Side-chain swaps in a minibinder against a Micromonosporaceae carrier domain-containing protein

The target is a carrier domain-containing protein from Micromonosporaceae.

Target sequence: MQATFAAVAERISVTSGVAVDRLRPETTLKELALDSFLLVEMAVDLQEEFDAIFTQEDLHRVSTVGDLVELLNTTQAADVRARSAANHG

Starting binder sequence: SRREEERKRARLRFLSDFAGEILDELAREAGGITEEELERLKVAMDMALMRSVEEGSLLGVVRASPGFKSELQREIAIRVAEMLEKIIKKMQ

Computed backbone of the complex, before any changes:
């Protein structure tokens, strides 16, 4: 299932307490005023929801909510599995 | 399966790196831990995270561990384990 801005924004709203209608793709994670634990809890929840595998270094490179959506979509196991199937020998 | 095991390892590695960052912050705030002691704390926490999969609790593993040599190190490790416990239980 593809990660959408709407789905990610809802998760962020639950975690941060920021109303979903205040969130934009250009909103930075820094602006959300999440402590490190809330951010990582959210990251793990998103990894599980979208079946994504990314590292803490990958997360550190995310600046905005839009960047996070892209990270989820580029690291989904479904995309990785499709590429592995192409090499399935 | 092998892919499920790879996912579990990836998530544990993600949490271990995060725990290292929190240990950095808490050690900096406390001010009484050397760089060498901090590296040993990170190794001990990584090992505790690996064992928490079998034990079902990171906090339980940390509290039982002899690898935290001072009260300050133990206090810091327990604080990290308490916060990560919720995430570990969600992964079960």
């Amino acid at each position: 299932m593809q990660a959408t801005f709407a789905a990610v924004a809802e998760r962020i709203s639950v975690t941060s307490g920021v109303a979903v209608d205040r969130l934009r793709p250009e909103t930075t994670l820094k602006e959300l005023a999440l402590d490190s634990f809330l951010l990582v809890e959210m990251a793990v929840d998103l990894q599980e929801e979208f079946d994504a595998i990314f590292t803490q270094e990958d997360l550190h490179r995310v600046s905005t909510v839009g960047d996070l959506v892209e990270l989820l979509n580029t690291t989904q196991a479904a995309d990785v599995r499709a590429r592995s199937a192409a090499n399935h020998g | 399966s092998r892919r499920e095991e790879e996912r579990k390892r990836a998530r544990l590695r993600f949490l271990s790196d995060f725990a290292g960052e929190i240990l950095d912050e808490l050690a900096r705030e406390a001010g009484g831990i050397t760089e060498e002691e901090l590296e040993r704390l990170k190794v001990a926490m990584d090992m505790a995270l690996m064992r928490s999969v079998e034990e079902g609790s990171l906090l339980g593993v940390v509290r039982a561990s002899p690898g935290f040599k001072s009260e300050l190190q133990r206090e810091i490790a327990i604080r990290v384990a308490e916060m990560l416990e919720k995430i570990i239980k969600k992964m079960q």

All structures and binding outcomes described here are computational predictions, not experimental measurements.

The first design makes the swap D17L in helix 1 of the binder, where D17 rests against target Q56. The calculation strongly disfavors it. No reliable bound arrangement emerges, so there are no new contacts to examine. Leucine may be a poor neighbor for the polar amide of Q56, but this is conjecture. The starting sequence remains the working design.

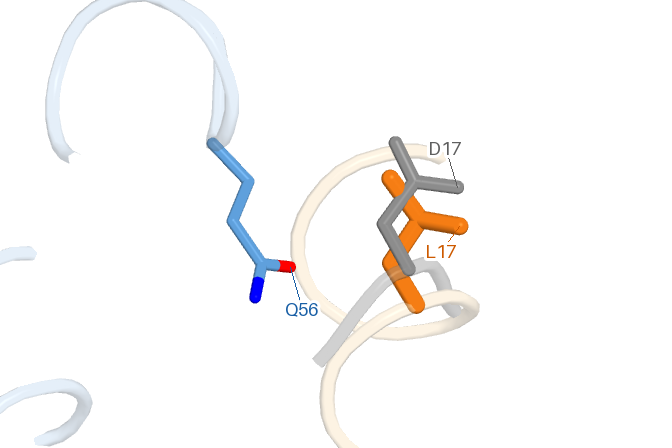
Binder swap D17L beside target Q56, with the old side chain in gray, the new one in orange and target residues in blue. Throughout, dashed lines are the polar contacts of just the one model drawn; the description keeps to bonds found in a majority of the models.

M83E, in helix 4, replaces a methionine that lies against target F37. The modelled interface improves, and this becomes the working design. E83 still touches F37, while the changes appear in helix 1: binder R11 gains a salt bridge to target E48, binder D17 gains a backbone hydrogen bond with target Q56, and binder F18 shifts from target S36 and F37 toward L59. The benefit may therefore come from a small adjustment in how the binder sits.

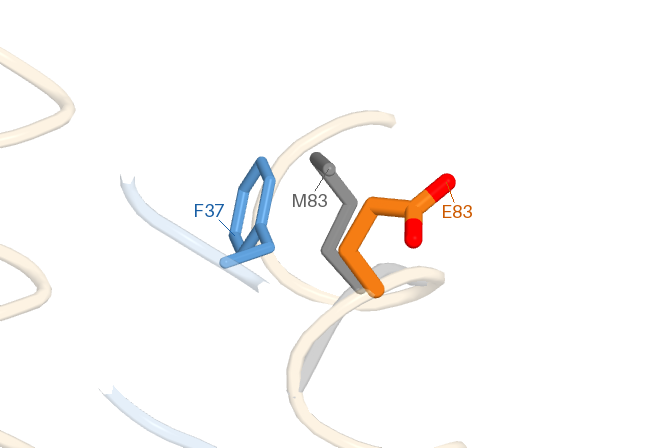
Binder swap M83E with target F37.

I22V shortens a helix 1 side chain that contacts target S36 and F37. The swap is predicted to weaken binding and is dropped. V22 reaches F37 but not S36, and the hydrogen bonds from binder E25 to target S36 and from binder D17 to target Q56 disappear. The extra carbon of isoleucine probably helps fill this edge of the interface.

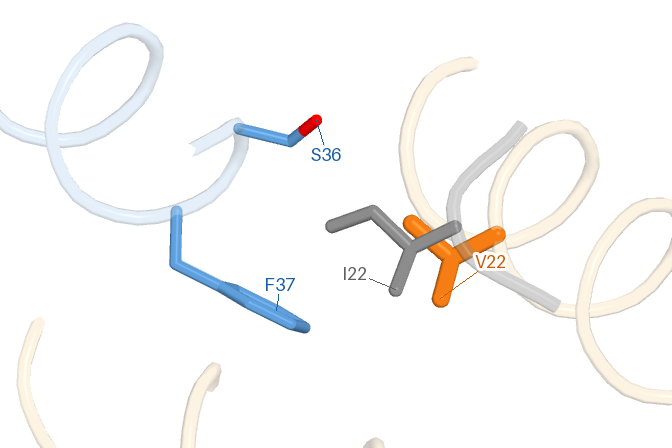
Binder swap I22V with target S36 and F37.

E85D alters a helix 4 residue that has no stable contact with the target. The calculation is essentially indifferent, and the working design keeps E85. Aspartate makes no lasting contact either, and it preserves the charge, which probably accounts for the lack of effect.

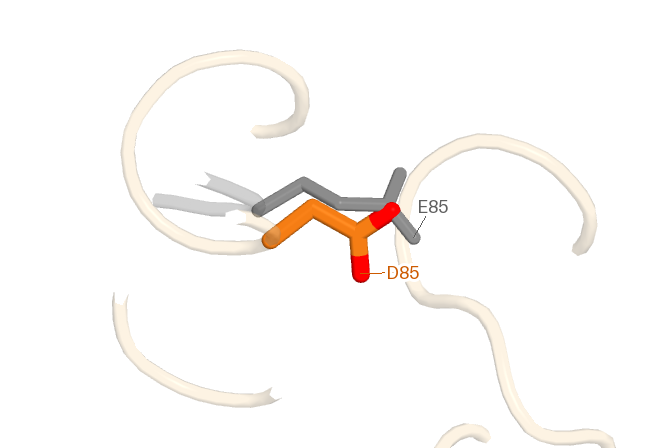
Binder swap E85D, with no target residue near enough to be drawn.

In helix 4, I87N replaces an isoleucine that sits against target V40, E41 and V44. The modelled interface deteriorates, so I87 stays. Asparagine retains only V44. Binder K90 loses its salt bridge to target E41, although binder K86 forms one, and binder M91 leaves target V44. A small polar amide is likely a poor cover for the target's valines.

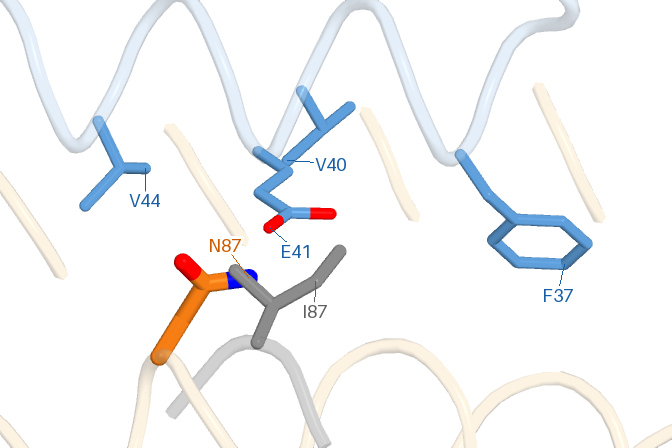
Binder swap I87N with target F37, V40, E41 and V44.

I87M exchanges the same isoleucine, with its contacts to target V40, E41 and V44, for a longer, unbranched side chain. By the model, this design is less likely to bind, and it is set aside. Methionine reaches target F37 and keeps V40 and E41, but gives up V44. Taken with the asparagine result, this suggests that the site needs the compact, branched shape of isoleucine as well as its nonpolar character.

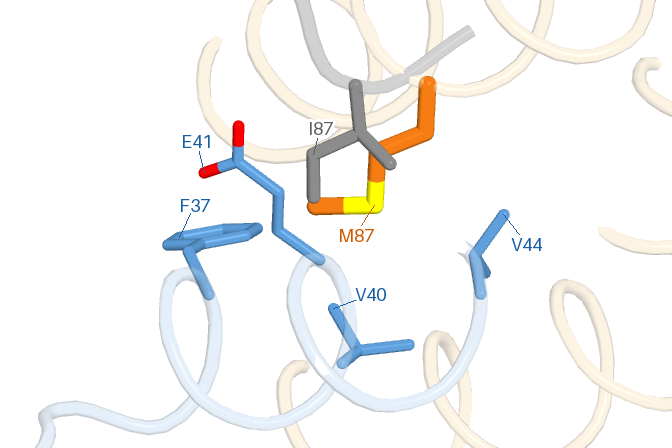
Binder swap I87M with target F37, V40, E41 and V44.

F18K puts a charged side chain in helix 1, in place of a ring that contacts target V40, Q56 and L59. It is predicted to be harmful and is not kept. The binder adopts a different placement, in which K18 has no persistent partner. Burying a charge against valine and leucine is costly, which could explain why the original arrangement is abandoned.

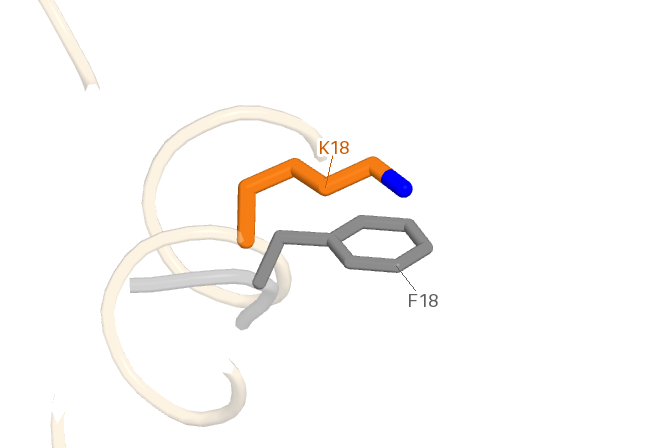
Binder swap F18K, with the old binder overlaid on the new pose and no target residue near enough to be drawn.

R7G/E21P changes two positions in helix 1. Binder R7 forms a salt bridge with target D51 and leans on I53, while binder E21 hydrogen-bonds to target Q56 and H60. The pair is predicted to weaken binding greatly and is rejected. The calculation finds no convincing complex. Both swaps remove polar contacts, and glycine and proline both tend to destabilize helices, so the loss cannot be assigned to either alone.

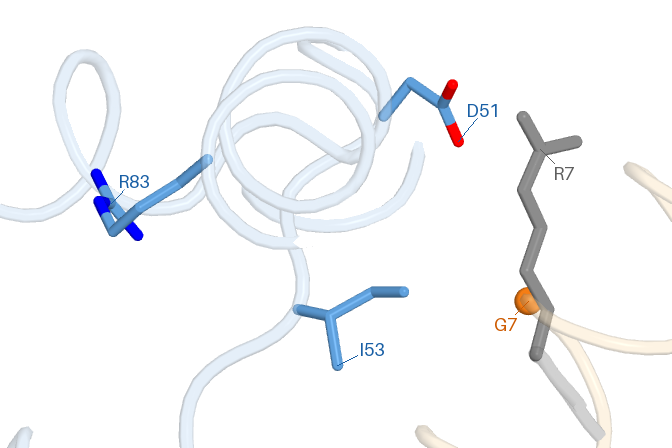
The R7G swap of the binder with target D51, I53 and R83.

F18K/E21P replaces both the ring that touches target V40, Q56 and L59 and the glutamate that bonds to target Q56 and H60. The modelled interface deteriorates sharply, leaving the working design unchanged. The binder settles differently, and neither new residue holds a contact. Because the loss exceeds that for F18K alone, proline probably adds damage of its own, by removing hydrogen bonds or distorting the helix.

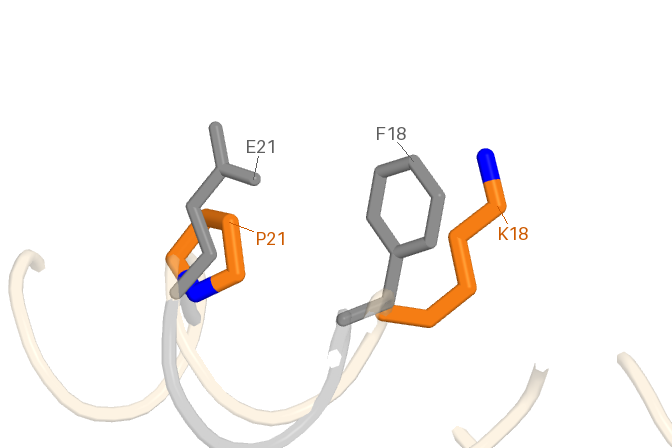
Binder swaps F18K/E21P, with the old binder overlaid on the new pose and no target residue near enough to be drawn.

E83I places a branched, nonpolar residue where the working design's glutamate meets target F37. This design is heavily disfavored by the calculation, and E83 is retained. Isoleucine still touches F37, but binder D17 loses its backbone hydrogen bond with target Q56, binder F18 leaves target L59, and binder I22 leaves target S36. Methionine, glutamate and isoleucine all reach F37, so that contact does not explain their order. Position 83 may instead influence how helix 1 is seated.

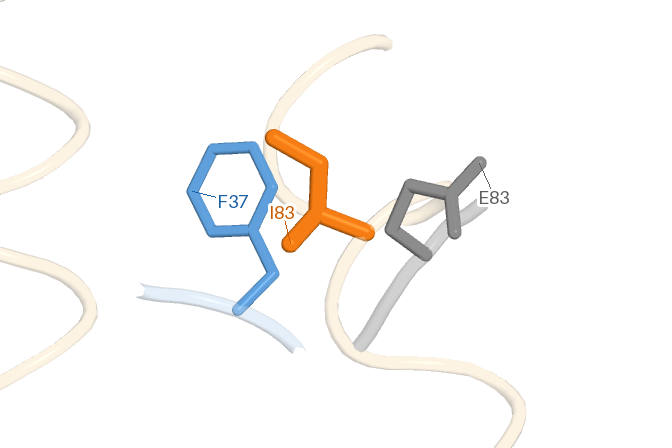
Binder swap E83I with target F37.

D24E/S65D alters a helix 1 residue and a loop residue, neither of which consistently touches the target. The combination is predicted to strengthen binding, and both swaps enter the working design. The new side chains also make no stable contact, so the interface offers no explanation. Glutamate generally suits a helix better than aspartate does, but the contribution of each swap is unknown.

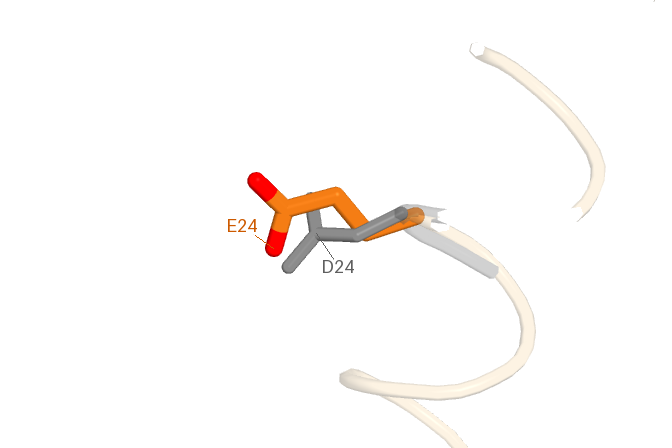
The D24E swap of the binder, with no target residue near enough to be drawn.

K90Y replaces the helix 4 lysine that forms salt bridges with target E41 and D45. The calculation disfavors the swap, and the lysine stays. Tyrosine finds no steady partner, and a new salt bridge from binder R3 to target D51 does not make up the difference. This acidic patch appears to call for a positive charge, which tyrosine cannot supply.

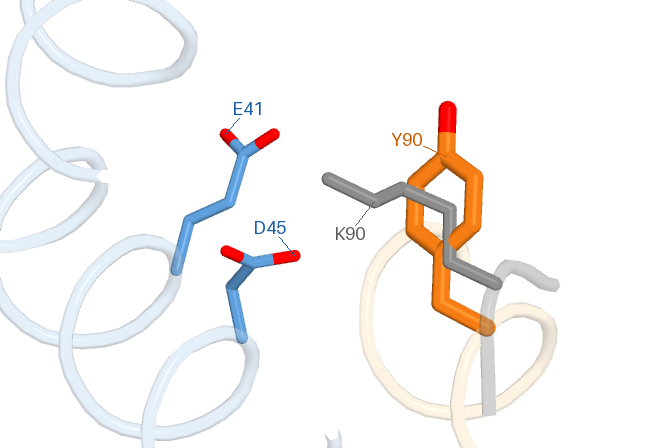
Binder swap K90Y with target E41 and D45.

K8I changes a helix 1 lysine that has no lasting contact with the target. It is predicted to be helpful and is carried into the working design. I8 does not engage the target either, but neighboring binder R7 moves its salt bridge from target D51 to E48, and binder A10 comes to rest on target I53. The gain is probably indirect, perhaps through a slight repositioning of the start of the helix.

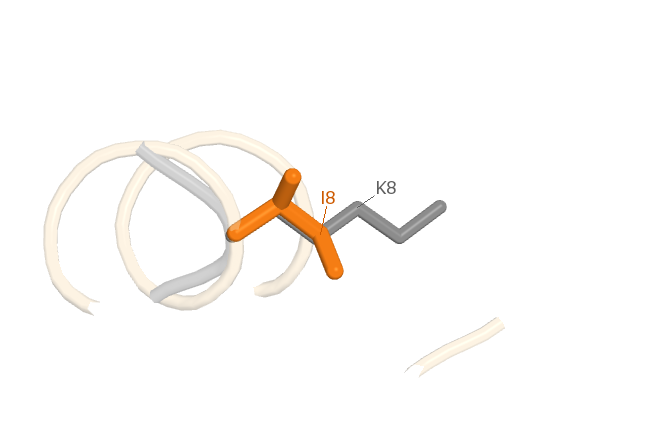
Binder swap K8I, with no target residue near enough to be drawn.

F14M/F18K exchanges two rings in helix 1. Binder F14 nestles among target A43, V44, F54, T55 and Q56, and binder F18 now touches target V40, Q56, L59 and H60. By the model, the design is far less likely to bind, and it is discarded. The binder shifts to another placement, where neither M14 nor K18 keeps a contact. The rings probably anchor the complex together, although F14M is not tested separately.

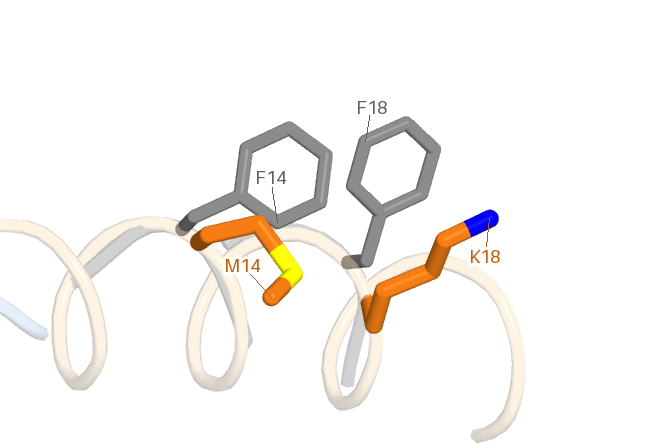
Binder swaps F14M/F18K, with the old binder overlaid on the new pose and no target residue near enough to be drawn.

F14Y/R79V adds a hydroxyl to the ring that lies against target A43, V44, F54, T55 and Q56, and replaces a helix 4 arginine that only grazes target F37. A large loss of binding is predicted, and neither swap is kept. Y14 preserves the ring's contacts and adds a hydrogen bond to target Q56, while V79 makes no stable contact. However, binder D17 loses its backbone bond with Q56, and binder F18 slides from target L59 and H60 toward S36 and F37. The hydroxyl may disturb the fit, but R79V could equally be responsible.

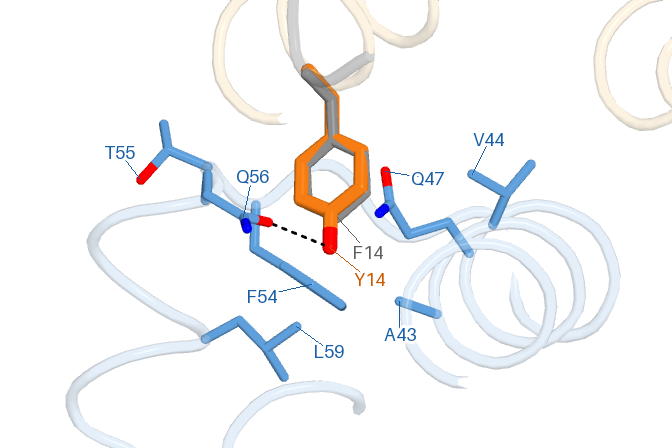
The F14Y swap of the binder with target A43, V44, Q47, F54, T55, Q56 and L59.

L15F/I87N enlarges a helix 1 leucine that brushes target V40 and V44, and replaces the isoleucine that covers target V40, E41 and V44. The modelled interface deteriorates markedly, and the working design stands. F15 meets V44, and N87 touches V40 and V44, but binder R7 loses its salt bridge to target E48 and binder R11 lets go of target Q47. I87N is already unfavorable alone, and the larger ring evidently does not rescue it, possibly because it crowds the space over V44.

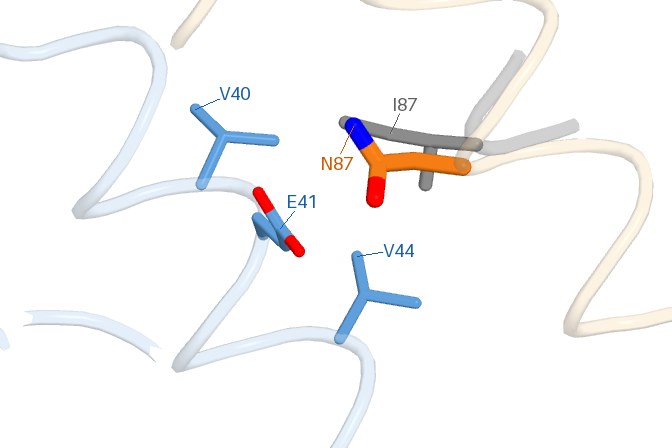
The I87N swap of the binder with target V40, E41 and V44.

The best design overall carries K8I/D24E/S65D/M83E and is predicted to bind far better than the starting sequence, with a confidently modelled interface.

Final binder sequence: SRREEERIRARLRFLSDFAGEILEELAREAGGITEEELERLKVAMDMALMRSVEEGSLLGVVRADPGFKSELQREIAIRVAEELEKIIKKMQ

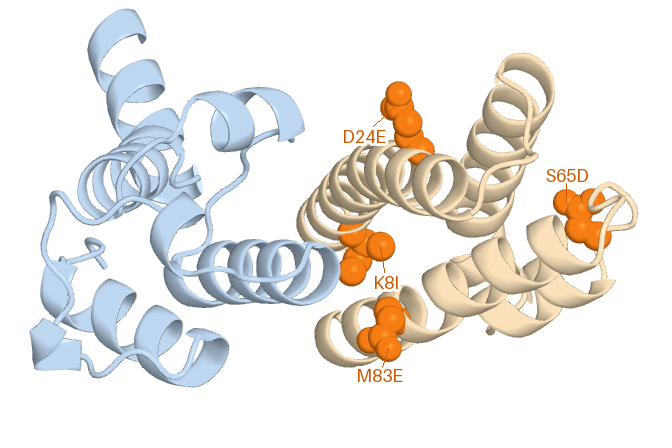
The final complex, with the target in pale blue, the binder in pale orange and side chains that differ from the start as orange spheres.

Against this target, the predictions favor a nonpolar center supplied by binder helices 1 and 4. Binder F14 fills the site around target A43, V44 and F54, binder F18 covers target V40 and L59, and binder I87 spans target V40 and V44. Near target F37, isoleucine is preferred to valine at binder position 22, and glutamate to methionine or isoleucine at position 83. Around this center, the favored design offers positive side chains to the target's acids, with binder K90 facing E41 and D45 and binder R7 and R11 facing E48. Binder D17 and E21 provide polar partners for target Q56, with E21 also reaching H60, and binder E25 bonds to target S36.

The calculations argue against a charge at binder position 18, leucine at 17, a polar or unbranched replacement at 87, loss of the positive charge at 90, and proline within helix 1. They also suggest that positions without direct contacts are worth varying, since most of the retained swaps lie at such sites.